The target is a DUF4352 domain-containing protein from Cytophagia: MLRKFSFFAFTTALLWSCGDQKIDTTKAREEMESREIKVVSDAQIIEQAMKLGGEVAEKFQVSETEEGFEVAFGTDSTYQSSFYLFDEANELSGKELQLFQAYNYNRKNGIASEPNVQKLEEGKTLLYTKPMSFKDSTIGMWSIKFSRKQIVLSID

The starting design is a 65-residue minibinder: NKDDDLRAPAQILLNQLQMIGFSPEDAQEVAERFEEVAKRNKPDREEMKRVLGRAIQMAMLQRNQ

This is the structural model for those sequences.
């Protein structure tokens, strides 16, 4: 008797909880699909910064004058491009300084260096660095800073 | 002979990291990871040079954190 009573009450309670009205999500789903949402992962950002930095750096030119090296960054002034010679003082800090020191160390020891991308400012800035070459010698470092927005807008 | 080839680059890395200012303990750990990866992947001489340079770049980025 007690078991029959408990089972009946349990079944009745389940029937009442099924009375909720389902919300039609079709309109909300269609609105989300109609919106242009650019979601880009950190891996995609870094890969694109490496590609774009290489393309930008290909346009850089170095020539030697009596007073030192003369640099041209090409016609694209949208990006923050800089160069740093190993034989000159600079005010570098953080990851930019660490890469400069690494490139200089590798140069002194006959070790090849590679381009690098680092996140700065919690990922708001992407730092692209590359060994700066002149006549088969590494003389310094190229440094290009991109905003994350610039990188995202460059992805097709 | 291949093991001897891998030993020399790892010893070079160990020495260079200590020259940069890594503790002997940290330098040994990085050099051991480098040697383990090299034994697994069996890079040729030119690939070994690139891996060594990359390892130094990565180590310097981590040193002053």
């Amino acid at each position: 008797m007690l078991r029959k009573f408990s089972f009946f009450a349990f079944t009745t309670a389940l029937l009442w909880s099924c009375g909720d009205q389902k919300i039609d999500t079709t309109k909300a789903r269609e609105e989300m699909e109609s919106r242009e949402i650019k979601v880009v992962s950190d891996a995609q950002i870094i890969e694109q910064a490496m590609k774009l930095g290489g393309e930008v750096a290909e346009k850089f030119q170095v020539s030697e004058t009596e007073e030192g090296f003369e640099v041209a960054f090409g016609t694209d002034s949208t990006y923050q491009s800089s160069f740093y010679l190993f034989d000159e003082a600079n005010e570098l800090s953080g990851k930019e300084l660490q890469l400069f020191q690494a490139y200089n160390y590798n140069r002194k020891n006959g070790i090849a260096s590679e381009p690098n991308v680092q996140k700065l400012e919690e990922g708001k800035t992407l730092l692209y660095t590359k060994p700066m070459s002149f006549k088969d010698s590494t003389i310094g470092m190229w440094s290009i800073k991109f905003s994350r927005k610039q990188i995202v807008l460059s992805i097709d | 002979n291949k093991d001897d080839d891998l030993r020399a680059p790892a010893q070079i890395l160990l020495n260079q990291l200590q020259m940069i200012g890594f503790s002997p303990e940290d330098a040994q750990e990085v050099a051991e990871r480098f040697e383990e990866v090299a034994k697994r992947n069996k890079p040729d001489r030119e690939e070994m040079k690139r891996v060594l340079g990359r390892a130094i770049q990565m180590a310097m980025l981590q040193r002053n954190q």

The starting site centers on a target helix and the stretch that follows it. Binder residues Gln16 and Ile20, in helix 2, and Ile56, in helix 4, gather around target Tyr105. Helix 4 also sets Gln57, Met60 and Leu61 against the target helix, while its Arg54 forms a salt bridge with target Glu114.

All structures and binding outcomes here are computational estimates, and none has been measured. Each mutant is made from the current lead, the best design so far, and compared with it. Residues belong to the binder unless marked as the target's.

## Mutant 1: p.Gln57Thr and p.Met60Trp

With p.Gln57Thr and p.Met60Trp, the modelled complex seems about as tightly bound. Thr57 keeps target Ala102 but gives up target Tyr103, and hydrogen-bonds to target Asn106 instead of the backbone of target Glu114. Trp60 retains methionine's partners, target Gln101, Ala102 and Tyr105. Gains and losses may cancel, and neither substitution is kept.

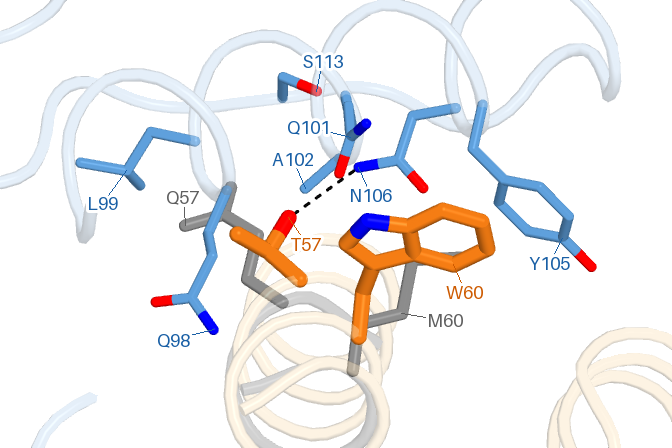
p.Gln57Thr and p.Met60Trp near target Ala102, Tyr105 and Asn106, with old side chains gray, new ones orange and target residues blue. Here and below, any dashes link polar atoms that lie close in one sampled model; the description keeps to bonds found in a majority of the models.

## Mutant 2: p.Met60Val

Calculations indicate that p.Met60Val disfavors complex formation. The mutant has no reliable pose, but short, branched valine probably cannot span target Gln101, Ala102 and Tyr105 as methionine does, and it is less suited to a helix.

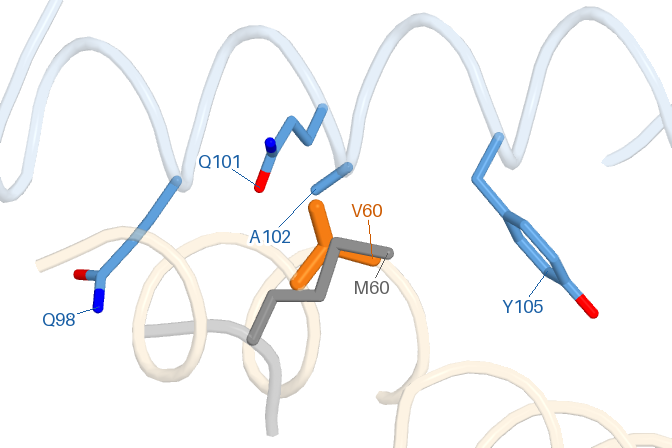
p.Met60Val laid onto the lead's pose, beside target Gln101, Ala102 and Tyr105.

## Mutant 3: p.Gly53His and p.Leu61Thr

For p.Gly53His with p.Leu61Thr, the predicted verdict is detrimental. In helix 4, Gly53 grazes target Asn106, Ile111 and Ala112, while Leu61 rests against target Lys95, Leu99 and Gln118. Histidine may crowd the first spot or threonine underfill the second, but the pose is uncertain and their effects cannot be separated.

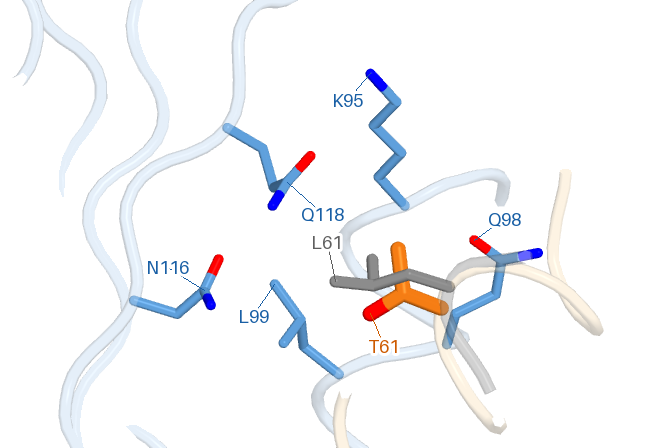
p.Leu61Thr laid onto the lead's pose, near target Lys95, Leu99 and Gln118.

## Mutant 4: p.Arg50Ala

Predicted binding of the p.Arg50Ala mutant is essentially unchanged. Arg50, in helix 4, only brushes target Glu114, which may explain why it seems dispensable, although the mutant cannot be placed with confidence. The starting design remains the current lead.

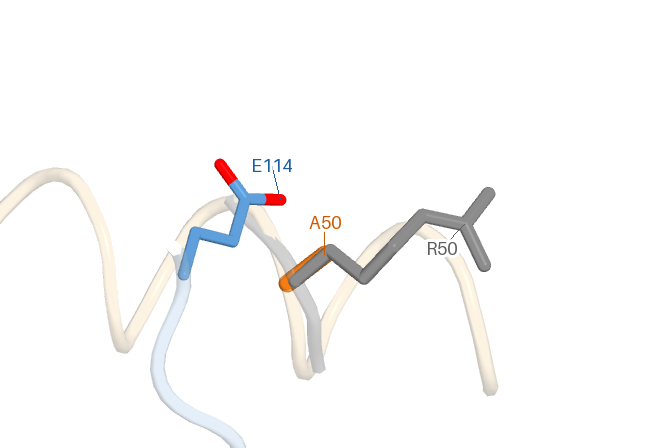
p.Arg50Ala laid onto the lead's pose, beside target Glu114.

## Mutant 5: p.Leu61Gln

With p.Leu61Gln, the modelled complex seems more loosely bound. No dependable pose emerges, but a polar amide is probably a poor replacement for leucine against target Leu99 and the hydrocarbon portions of target Lys95 and Gln118.

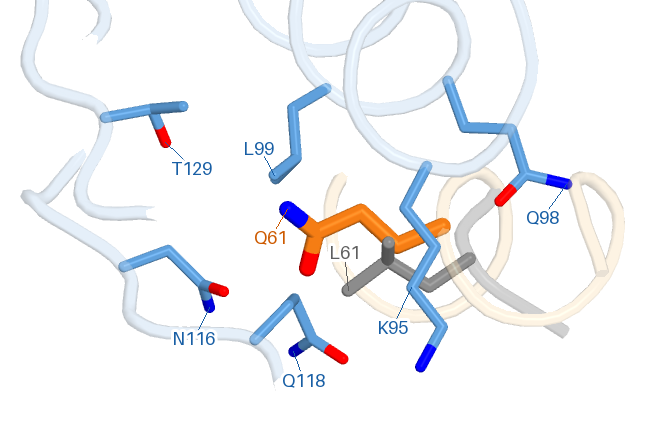
p.Leu61Gln laid onto the lead's pose, near target Lys95, Leu99 and Gln118.

## Mutant 6: p.Met60Tyr

Calculations indicate that p.Met60Tyr favors complex formation. Tyr60 keeps methionine's partners and adds both packing and a backbone hydrogen bond with target Gln98, suggesting that its broad ring covers this helix face better. The pose shifts, letting Arg54 lie against target Glu114 and Gln57 hydrogen-bond to target Asn116. This mutant becomes the current lead.

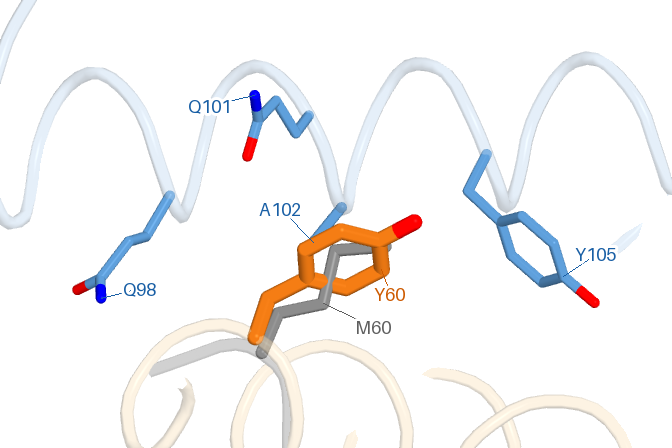
p.Met60Tyr with target Gln98, Gln101, Ala102 and Tyr105.

## Mutant 7: p.Arg54Met

The computed effect of p.Arg54Met is inconsequential. Methionine loses the salt bridge to target Glu114 but still leans on that residue, so the charge pair may add little. In the shifted pose, Gln57 trades its bond to target Asn116 for contact with target Ala102. Arg54 stays.

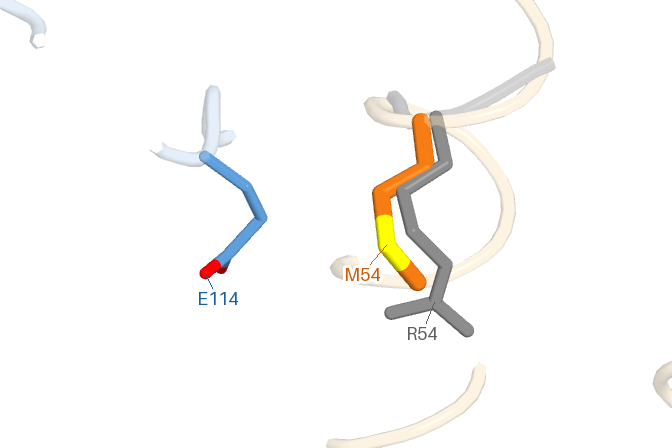
p.Arg54Met beside target Glu114.

## Mutant 8: p.Gln16Tyr

Binding of the p.Gln16Tyr mutant is predicted to be impaired. In the current lead, Gln16 both touches target Tyr105 and hydrogen-bonds to it, whereas tyrosine keeps only the packing. That lost bond may matter, though Arg54 also loses its packing with target Glu114, and Gln57 its bond to target Asn116.

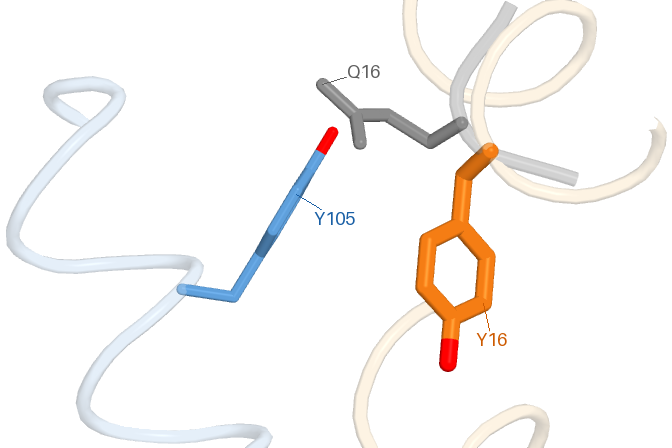
p.Gln16Tyr beside target Tyr105, with the lead laid onto the new pose.

## Mutant 9: p.Leu61Glu

With p.Leu61Glu, the modelled complex seems far more loosely bound, and its arrangement is uncertain. Taking leucine's place against target Leu99 would mean stripping water from a charged group, a cost that nearby target Lys95 apparently does not repay.

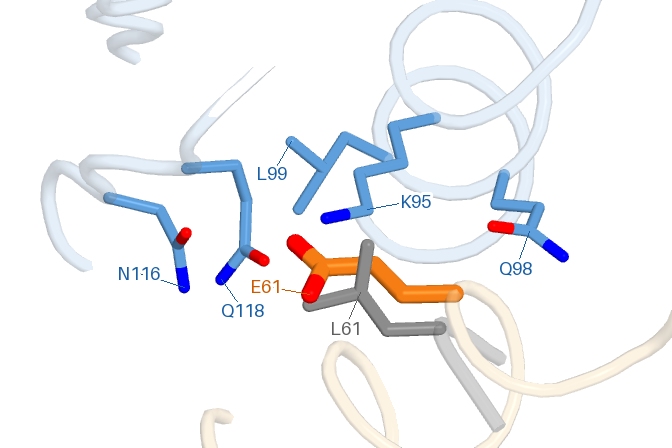
p.Leu61Glu laid onto the lead's pose, near target Lys95, Leu99 and Gln118.

## Mutant 10: p.Leu61Met

Calculations indicate that p.Leu61Met strongly disfavors complex formation, again without a trustworthy pose. Methionine is hydrophobic too, so polarity alone cannot explain the results at this position. The patch formed by target Lys95, Leu99 and Gln118 seems to need leucine's particular branched shape.

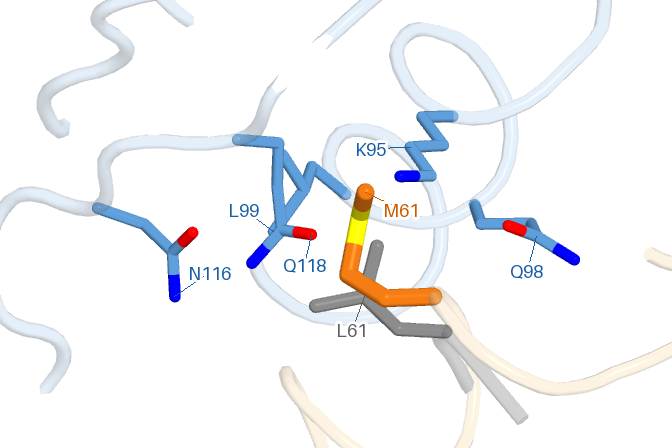
p.Leu61Met laid onto the lead's pose, near target Lys95, Leu99 and Gln118.

## Mutant 11: p.Lys49Leu and p.Arg63Lys

For p.Lys49Leu with p.Arg63Lys, the predicted verdict is inconsequential. Position 49, in helix 4, only skims target Ile111 and Ala112 with either side chain. In the terminal loop, Lys63 lacks the backbone hydrogen bond that Arg63 makes with target Gln98, and the pose shifts. Both positions appear peripheral, and neither substitution is kept.

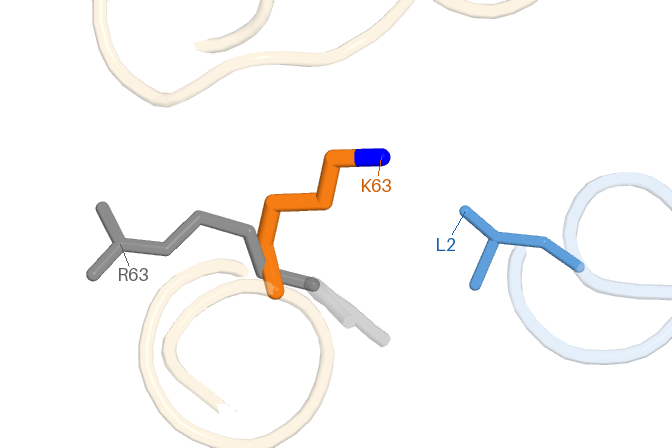
p.Arg63Lys near target Leu2, with the lead laid onto the new pose.

## Mutant 12: p.Tyr60Lys

Predicted binding of the p.Tyr60Lys mutant is severely impaired. No reliable pose is available, but a flexible, charged chain probably cannot replace the flat surface that tyrosine presents to target Gln98, Gln101, Ala102 and Tyr105.

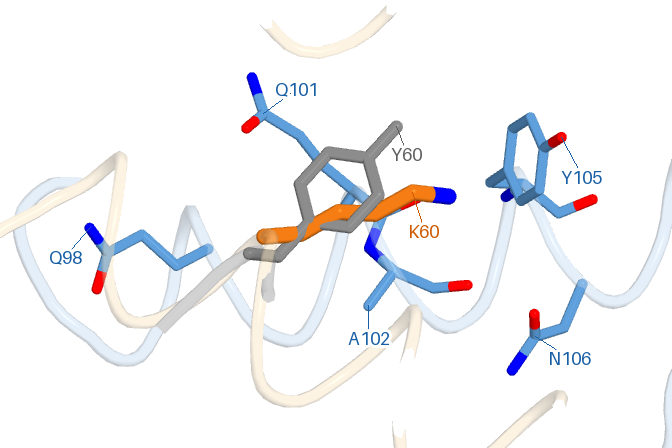
p.Tyr60Lys laid onto the lead's pose, near target Gln98, Ala102 and Tyr105.

## Mutant 13: p.Arg50Ala and p.Tyr60Pro

With p.Arg50Ala and p.Tyr60Pro, the modelled complex seems much more loosely bound and has no well-defined pose. Proline is the likelier cause, since it removes the aromatic ring and tends to break helices. However, p.Arg50Ala is neutral only as tested in the starting design, and Arg50 now rests against target Glu114, so it may contribute.

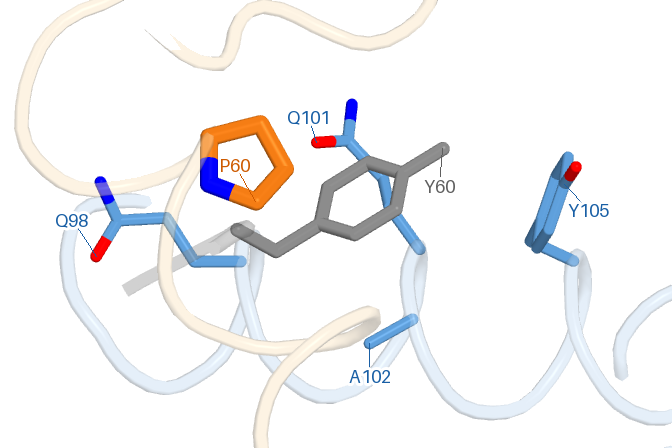
p.Tyr60Pro laid onto the lead's pose, near target Gln98, Ala102 and Tyr105.

## Mutant 14: p.Arg63His

Calculations indicate that p.Arg63His is roughly neutral toward complex formation. The backbone bond to target Gln98 disappears, as does the packing of Arg54 with target Glu114. Perhaps in compensation, the shifted pose brings Glu29 and Val30 of helix 3 onto target Phe7, and Val30 onto target Phe10. The current lead stands.

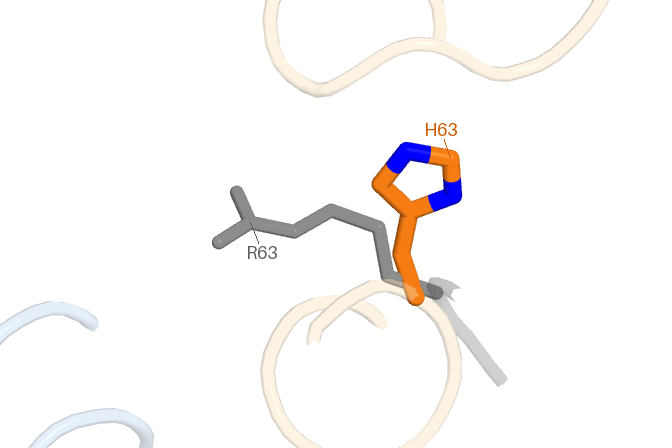
p.Arg63His, with the lead laid onto the new pose and no target residue close enough to draw.

## Mutant 15: p.Leu52His

The computed effect of p.Leu52His is inconsequential. Leu52, in helix 4, sits against target Ile111, which histidine hardly reaches. This hydrophobic contact therefore seems to carry little weight, and the substitution is not kept.

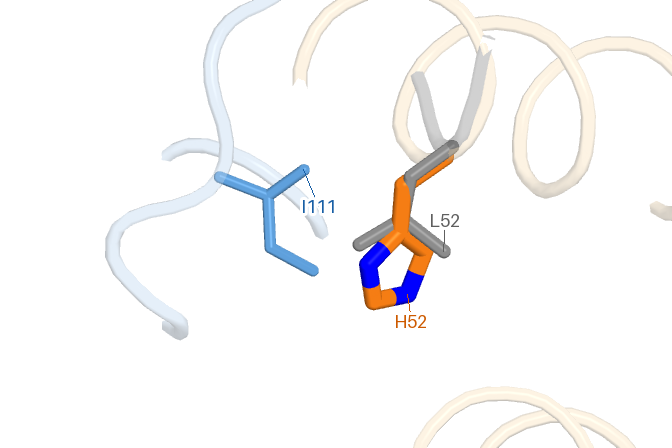
p.Leu52His beside target Ile111, with the lead laid onto the new pose.

## Mutant 16: p.Arg63Ser

Binding of the p.Arg63Ser mutant is predicted to be about unchanged. Serine preserves the backbone hydrogen bond to target Gln98 despite a shift in pose. Since the lysine and histidine mutants fare similarly without it, neither that bond nor the side chain appears important. Arg63 stays.

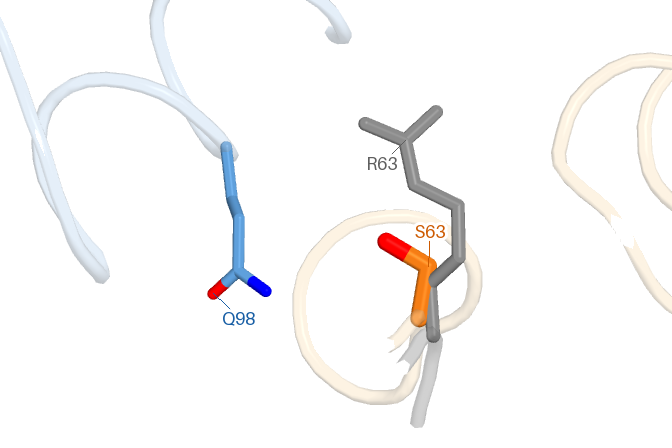
p.Arg63Ser beside target Gln98, with the lead laid onto the new pose.

## Mutant 17: p.Glu47Gln

With p.Glu47Gln, the modelled complex seems far more tightly bound. Neither side chain at this helix 4 position makes a stable contact with the target, so local contacts do not explain the gain. The pose shifts, however, and Glu29, Val30 and Phe34 of helix 3 meet target Phe7, Phe10 and Leu14, respectively. Meanwhile Arg54 loses its packing with target Glu114, and Gln57 its bond to target Asn116. Removing a negative charge may indirectly favor an arrangement that covers this second, hydrophobic target helix. The mutant becomes the current lead.

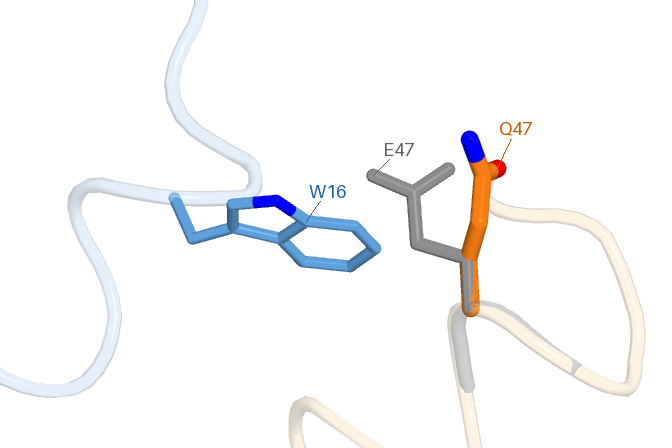
p.Glu47Gln near target Trp16, with the previous lead laid onto the new pose.

## Mutant 18: p.Ala38Leu and p.Val51Ala

Calculations indicate that p.Ala38Leu with p.Val51Ala favors complex formation. In helix 3, Leu38 just reaches target Cys18, where alanine has no steady contact. In helix 4, Val51 only grazes target Leu14 and Ser17, whereas Ala51 settles against target Ser17 and Cys18. Val37 moves from target Leu14 to target Leu15 and Cys18, and Asp26 gains a salt bridge with target Arg3. Redistributing bulk may seat the target helix more snugly, though neither substitution can be credited alone. Both are kept.

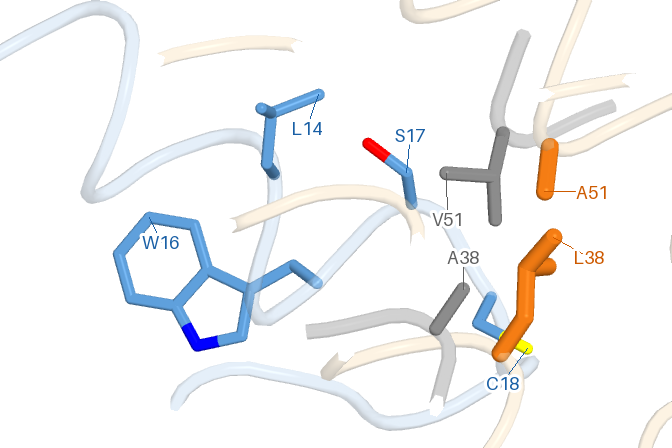
p.Val51Ala and p.Ala38Leu with target Leu14, Trp16, Ser17 and Cys18.

## What this target wants

The best design overall carries p.Ala38Leu, p.Glu47Gln, p.Val51Ala and p.Met60Tyr, and is predicted to bind far better than the start: NKDDDLRAPAQILLNQLQMIGFSPEDAQEVAERFEEVLKRNKPDREQMKRALGRAIQMAYLQRNQ

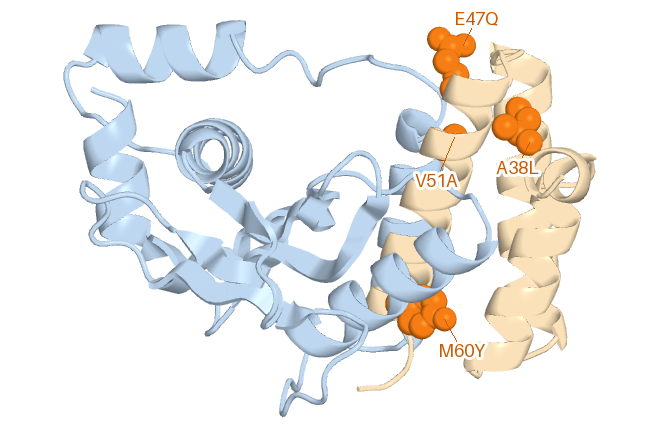
The final complex, with the target pale blue, the binder pale orange and side chains that differ from the start as orange spheres.

The predictions favor a binder anchored through positions 60 and 61. Position 60 suits a large, uncharged side chain lying across target Gln101, Ala102 and Tyr105, with tyrosine, which also reaches target Gln98, the best of those tried. Position 61 calls for leucine against target Lys95, Leu99 and Gln118. At position 16, glutamine is preferred to tyrosine beside target Tyr105.

They also favor covering the target helix from Arg3 to Ser17, and the adjoining Cys18, with hydrophobic binder residues such as Val30, Phe34 and Val37. That coverage grows with neutral glutamine at 47 and with the pairing of Leu38 and a small Ala51. Positions 49, 50, 52, 54 and 63 appear tolerant, with no predicted gain from the substitutions tried. The changes to avoid are valine, lysine and probably proline at 60, and replacing Leu61, even with a residue as similar as methionine.